Substitutions in a nanobody designed against FliT

A glutamate on a helix of the flagellar protein FliT from Acidihalobacter is the most distinctive residue of this site: in the starting model, the nanobody's CDR2 loop meets it with hydrogen bonds and a salt bridge. The structures and binding effects described here are all computed, and none has been measured. Residues are numbered sequentially along each chain, not by an antibody scheme.

Target sequence, possibly one domain of the protein: MQTRASRVDLLATLIRNARALLAEAARVSDWESLLAREEKLRHELSAVLADPIQSEEVAAVRIALQELLALNQQTVAIIENRMNEASSALQHVSLVQRAAQAYGHTANCSP

Starting nanobody: DVQLVESGGGLVQPGGSLRLSCAASESISGIPLLAWYRQGPGEQRELVAVISSGGRTDYADSVKGRFTISRDNAKNMVYLLMSNLRPEDTAVYYCNRHENGPWGQGTQVTVSS

Computed backbone of the complex, before any changes:
């Protein structure tokens, strides 16, 4: 193990990073940077979950995923508000809206 | 490194209750996941209960409905309330933020008549 952390340790690191991102999102207006960091967290999470989940870690993984989802939802809401407030970034909003629309369609469409 | 010290174990009869405490050397408010583990005689260490910094909890199937994990960030404490104890709950109990250690001394819980 030495320098390589367990899956639970990696998830704890992701939670800490997601919470830091949420705190920063509430304080800064650079939504392009926030969006890039949110995407990076999502990719890291996918990598952490690539191997099958073992029975002894299920409870910890479930709780970690619920926490990460809740933090992500709050961060995305803030980023979207920042994008809508920034009239001078109209072309960026257009491109991000298309991406968000496609993402929302696949991830959280109306039932 | 946060040091975690377990206490509150003891001898209890089947059906009894016991509350374990885990005292942290530093603030736990920023620790994303805290958990109780146990290791019975001749057994592998197993996850018993987990609590997130957001207050979400989950449990191993063997203890659901009987055990409750909680955290008190103001006191830097994590608790495990154990109810309706059974002989198979006999183990050394450990709290930890890491799945793989390092482990403290733990606190012994013995359920016997």

That glutamate is target E67, and its binder partners are S52, G54 and R56. Binder L47 and V50 lie against target A59 and A60, with V50 also reaching I63. In CDR1, P32 and L33 cover target A12 and I15, while CDR3 meets S6, V8 and D9. Each trial changes one binder residue in the current lead, the best design so far, which at first is the starting nanobody.

In trial 1, S52L is expected to hurt binding severely. The serine in CDR2 hydrogen-bonds to target E67, whereas the leucine variant cannot be placed reliably on the target. Leucine has no hydroxyl to offer the carboxylate and probably needs more room.

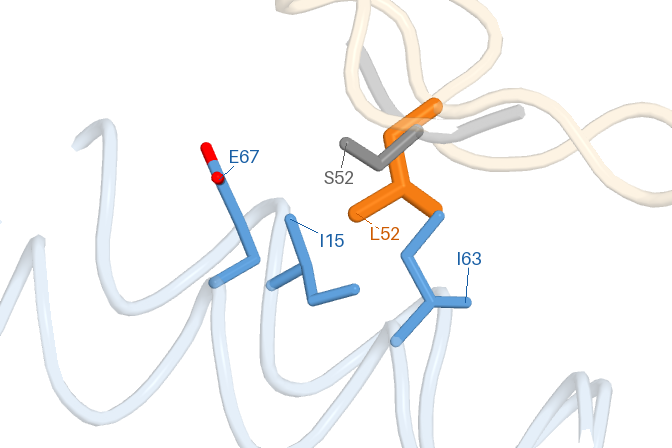
S52L near target I15, I63 and E67, with the old side chain in gray, the new one in orange and target residues in blue. In every panel, a dashed line is a polar contact in that particular model; the text follows the consensus of the predictions, so the two can differ.

Trial 2, P32R in CDR1, gives a far poorer predicted binder. Proline rests against target A12, I15 and R16, and with arginine the binding mode becomes uncertain. A long cation may fit badly on this partly nonpolar patch, which already has R16 and R19 nearby.

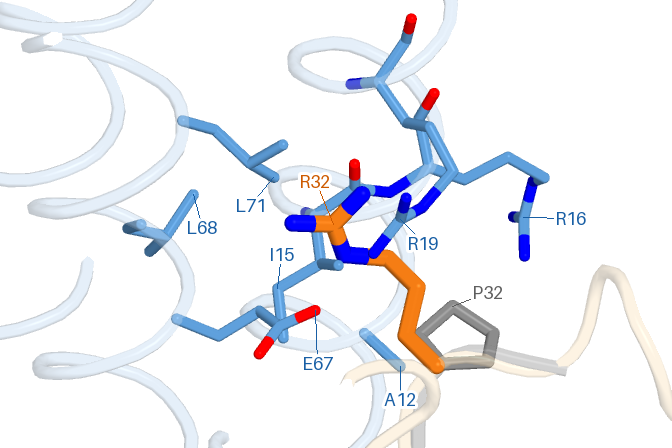
P32R, laid onto the earlier design's pose, with target A12, I15, R16 and R19.

With P32Y in trial 3, predicted affinity also falls sharply. The proline's contacts again give way to an unreliable model. Since tyrosine is uncharged, the likelier common cause is excess bulk or the loss of proline's hold on the loop shape.

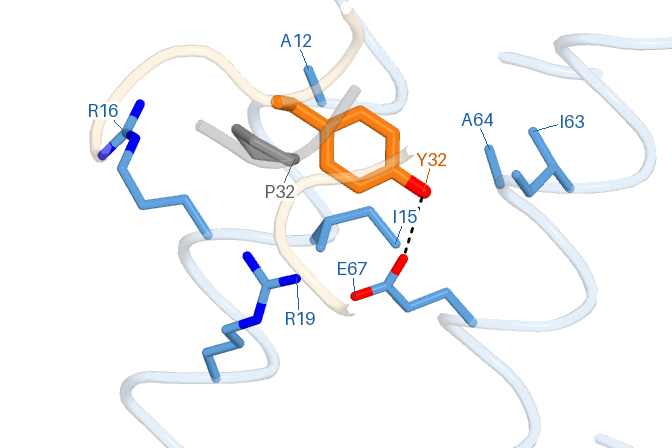
P32Y with target A12, I15, R16 and R19.

Trial 4, S52Q, is expected to reduce affinity greatly. Glutamine could in principle replace the serine's hydrogen bond to target E67, yet no dependable complex emerges. Together with leucine, this suggests that position 52 must stay small.

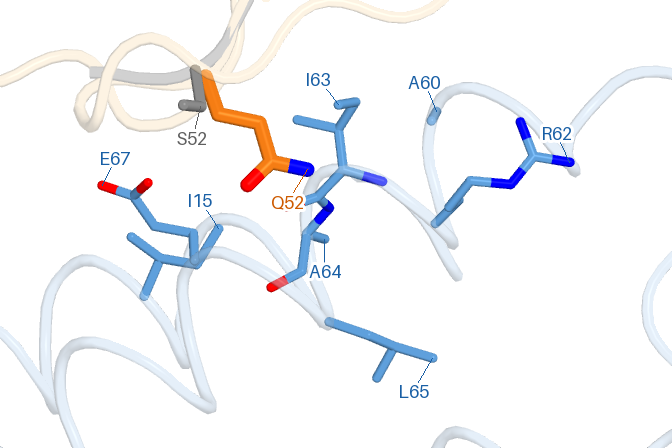
S52Q, superimposed on the earlier design's pose, near target I15, I63 and E67.

In trial 5, D58G in CDR2 is expected to help. The aspartate lies against target A59, R62 and I63 and forms a salt bridge with R62, while glycine only grazes these residues. Lost contacts do not explain a gain, but removing the side chain may relieve crowding or the cost of partly burying a charge. The D58G design becomes the current lead.

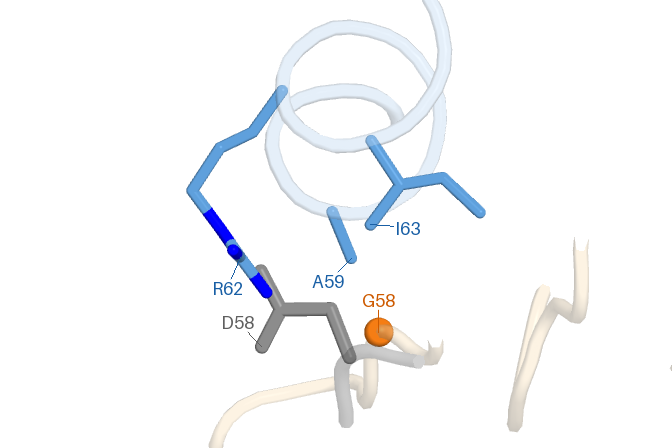
D58G facing target A59, R62 and I63.

Predicted affinity falls steeply with L33G in trial 6. In the current lead, this CDR1 leucine touches target A12, I15 and I63, spanning two helical stretches. The glycine variant has no well-defined position on the target, plausibly because the hydrophobic center of the interface is left unfilled.

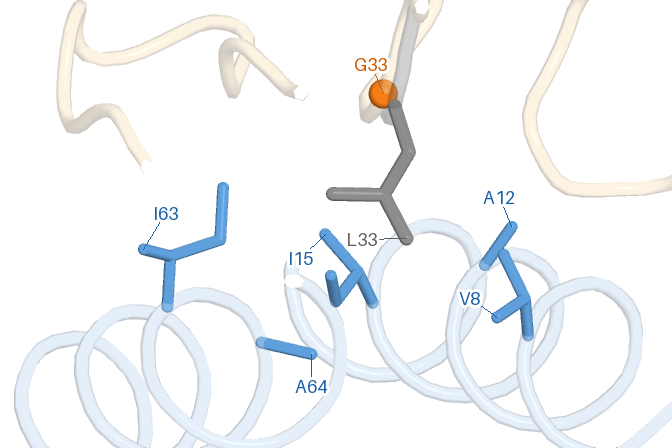
L33G, laid onto the earlier design's pose, with target A12, I15 and I63.

Trial 7, S53H in CDR2, yields a poorer predicted binder. Serine hydrogen-bonds to target R19 and E67. Histidine keeps the bond to R19 and leans against that residue, but no longer bonds to E67. The contacts leave the cause unsettled, though the ring may be too large here.

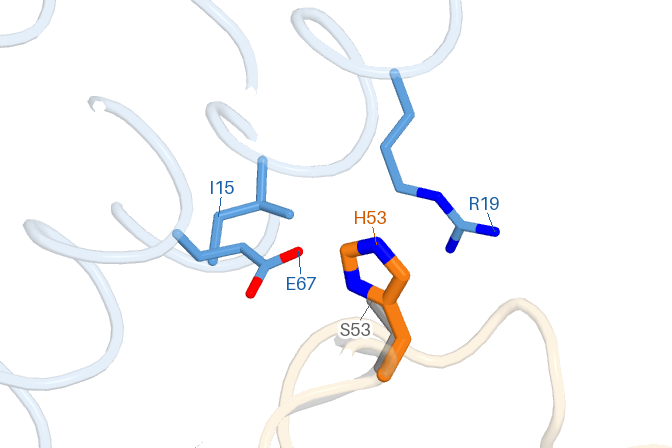
S53H beside target I15, R19 and E67.

E99V, the CDR3 substitution of trial 8, is expected to hurt. The glutamate touches target S6 and V8, hydrogen-bonds to S6 and bonds through the backbone to D9. Valine retains only the V8 contact, and binder R56 also loses its close fit against E67. This edge of the site appears to prefer a polar residue.

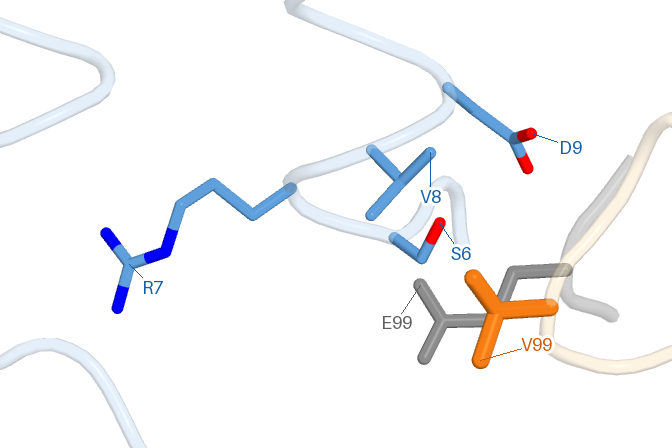
E99V with target S6, V8 and D9.

In trial 9, V50L in CDR2 is expected to reduce affinity. Both side chains contact target A60 and I63, so leucine gains no new partner, while binder E99 loses contact with target V8. The longer side chain may nudge the nanobody out of position.

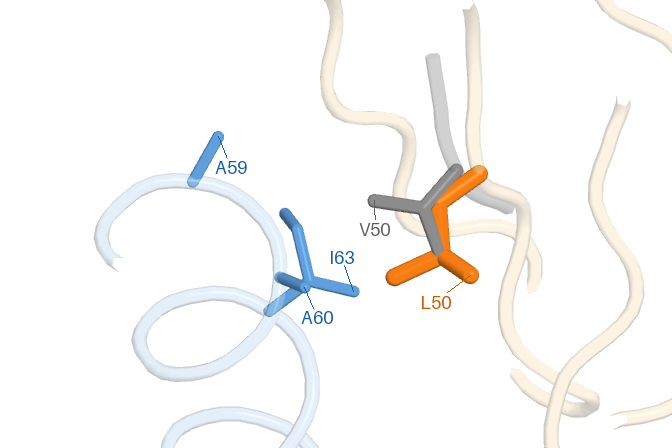
V50L against target A59, A60 and I63.

G58W in trial 10 makes a much poorer predicted binder. Glycine skims target A59, R62 and I63, and with tryptophan the complex cannot be modelled with confidence. As glycine also outperforms aspartate, space against this helix seems limited.

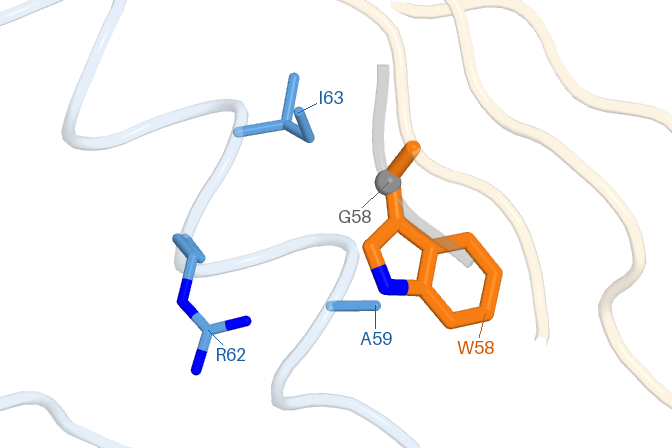
G58W near target A59, R62 and I63.

Predicted affinity falls in trial 11, with G54D in CDR2. The glycine's backbone hydrogen bond to target E67 is lost, and the aspartate brings a negative charge up against that glutamate. Binder R56 loses its salt bridge with E67 as well. Repulsion probably adds to the disruption of the loop's contacts.

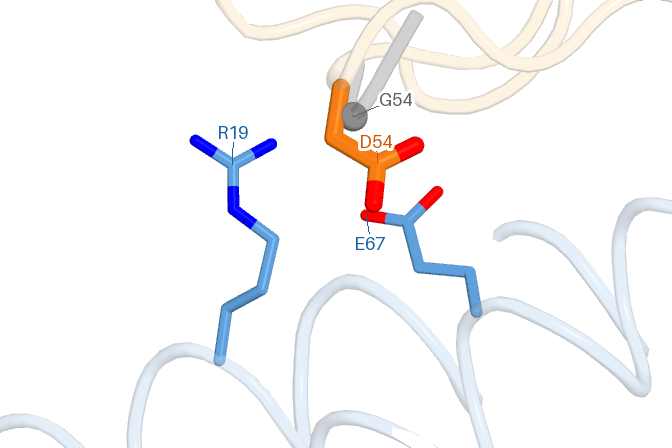
G54D beside target R19 and E67.

Trial 12, G54I, is expected to hurt a great deal. Isoleucine touches target E67, but the backbone hydrogen bond is again missing. Charge therefore cannot be the whole problem at this position, and a branched side chain may disfavor the turn that glycine allows.

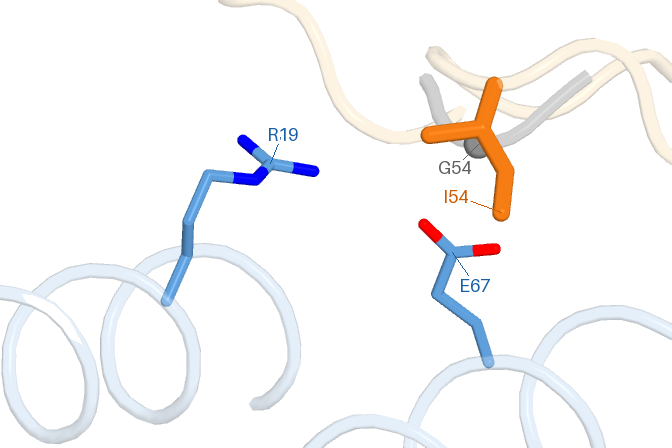
G54I with target R19 and E67.

G54Y, in trial 13, is likewise a far poorer predicted binder. Tyrosine reaches target R19, E67 and L71, but the backbone bond disappears and binder R56 no longer lies snugly against E67. Every replacement tried for G54 loses that bond, which suggests it matters more than added surface.

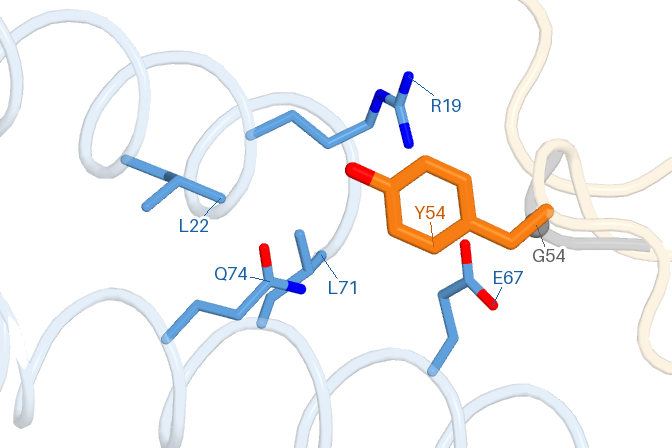
G54Y among target R19, E67 and L71.

In trial 14, L33F is expected to reduce affinity substantially. Phenylalanine keeps the leucine's contacts with target A12, I15 and I63 and adds V8, L11 and A64. The longer contact list does not account for the loss, although a rigid ring may overfill the space between the helices.

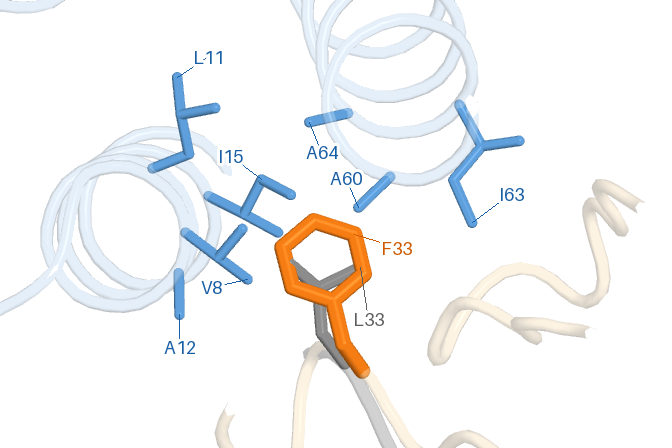
L33F amid target V8, L11, A12, I15, I63 and A64.

With S53V in trial 15, predicted affinity rises. Valine gives up the serine's hydrogen bonds to target R19 and E67 and instead rests against R19. Those bonds are evidently dispensable, and a compact nonpolar group may suit the arginine's aliphatic stem better than serine or the larger histidine does. The current lead is now S53V/D58G.

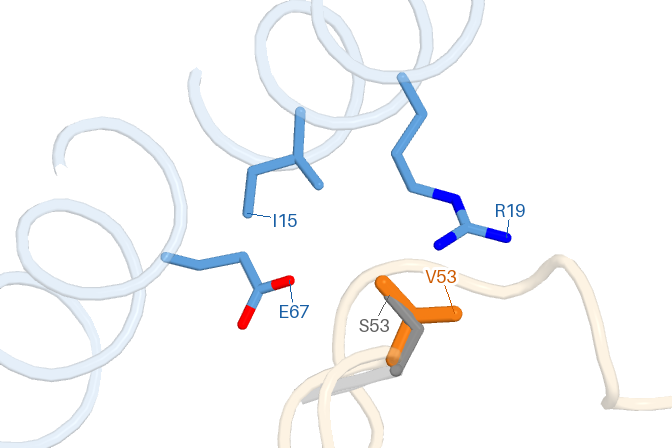
S53V next to target I15, R19 and E67.

Trial 16, Y59H in CDR2, leaves predicted affinity essentially unchanged. Binder Y59 only brushes target A59 and R62, and histidine brushes A59 alone. The position seems peripheral, and the substitution is not kept.

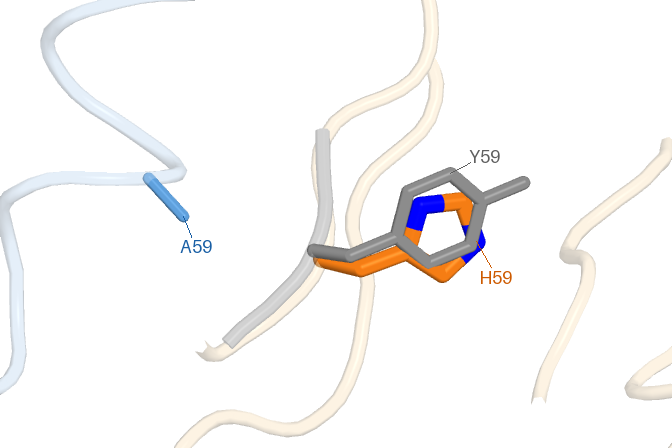
Y59H near target A59.

Trial 17 repeats L33F on the S53V/D58G lead, and it is again expected to hurt badly. Leucine here touches target A12, I15 and A64. Phenylalanine extends to V8, L11 and I63 as well, while binder S52 loses its close contact with E67. With glycine also unfavorable, position 33 appears to need a mid-sized side chain.

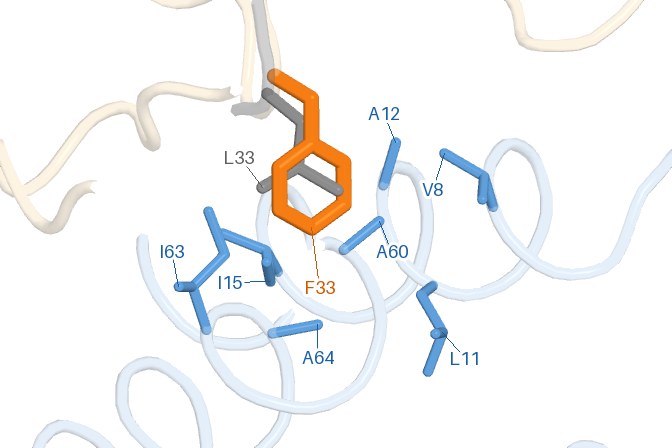
L33F in trial 17, with target V8, L11, A12, I15, I63 and A64.

In trial 18, E99S is expected to make little difference. In this lead the glutamate lies against target S6 and V8, close to the like charge of E57. Serine sheds that charge and the packing, but hydrogen-bonds to S6 and, through the backbone, to D9. These changes may balance out, and the contrast with valine fits a preference for polarity. E99 is retained.

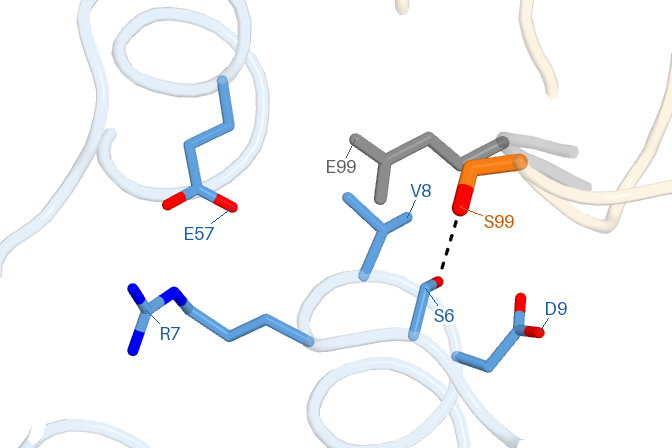
E99S with target S6, V8, D9 and E57.

G30D, in CDR1, is expected to enhance affinity in trial 19. Glycine has no steady contact with the target, whereas aspartate forms a salt bridge with R19. Binder E99 also regains its backbone hydrogen bond to target D9. The new charge pair is the likely source of the gain, and the substitution is carried forward.

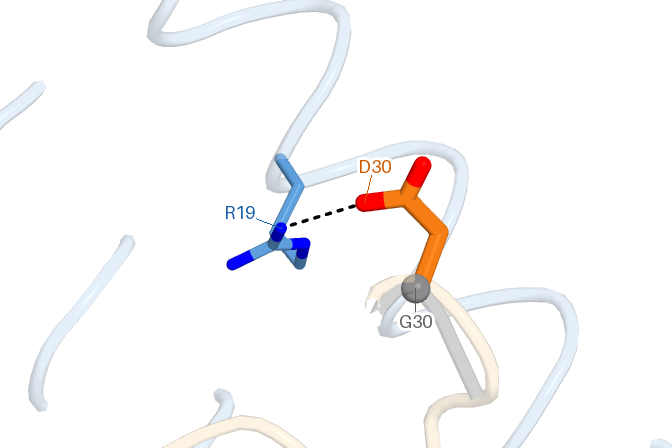
G30D with target R19.

The best design overall is G30D/S53V/D58G. It is a far better predicted binder than the starting nanobody, and its interface is modelled with confidence.

Final nanobody: DVQLVESGGGLVQPGGSLRLSCAASESISDIPLLAWYRQGPGEQRELVAVISVGGRTGYADSVKGRFTISRDNAKNMVYLLMSNLRPEDTAVYYCNRHENGPWGQGTQVTVSS

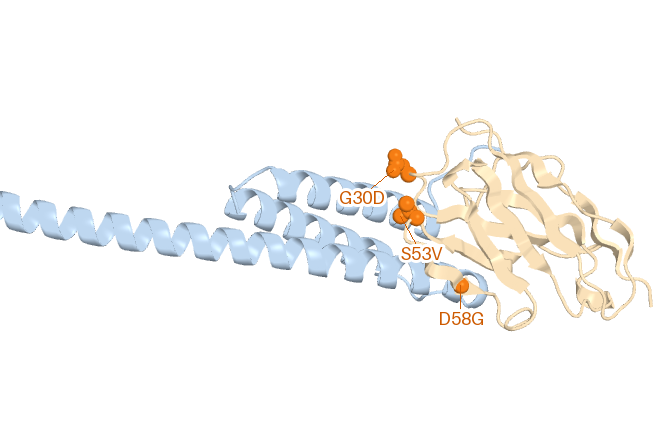
The whole final complex, with the target in pale blue, the binder in pale orange and the side chains that differ from the start as orange spheres.

The predictions favor a binder that surrounds target E67 with a small hydroxyl side chain at position 52 and a glycine at 54, alongside the salt bridge from R56, which is itself untested. The nonpolar surface formed by target A12, I15, A60 and I63 is best matched by proline at binder position 32, leucine at 33 and valine at 50. Target R19 suits an acidic partner at 30 and a compact nonpolar one at 53. Glycine is preferred at 58, even at the cost of a salt bridge, and position 99 does about equally well with polar glutamate or serine.

The changes to avoid, by these predictions, are larger side chains at 32, 33, 50, 52 and 58, removal of the side chain at 33, histidine at 53, valine at 99, and any of the tested replacements for G54, whether acidic, branched or aromatic. On this target, a close fit of small and mid-sized residues is expected to serve better than bulky ones that reach more of the surface.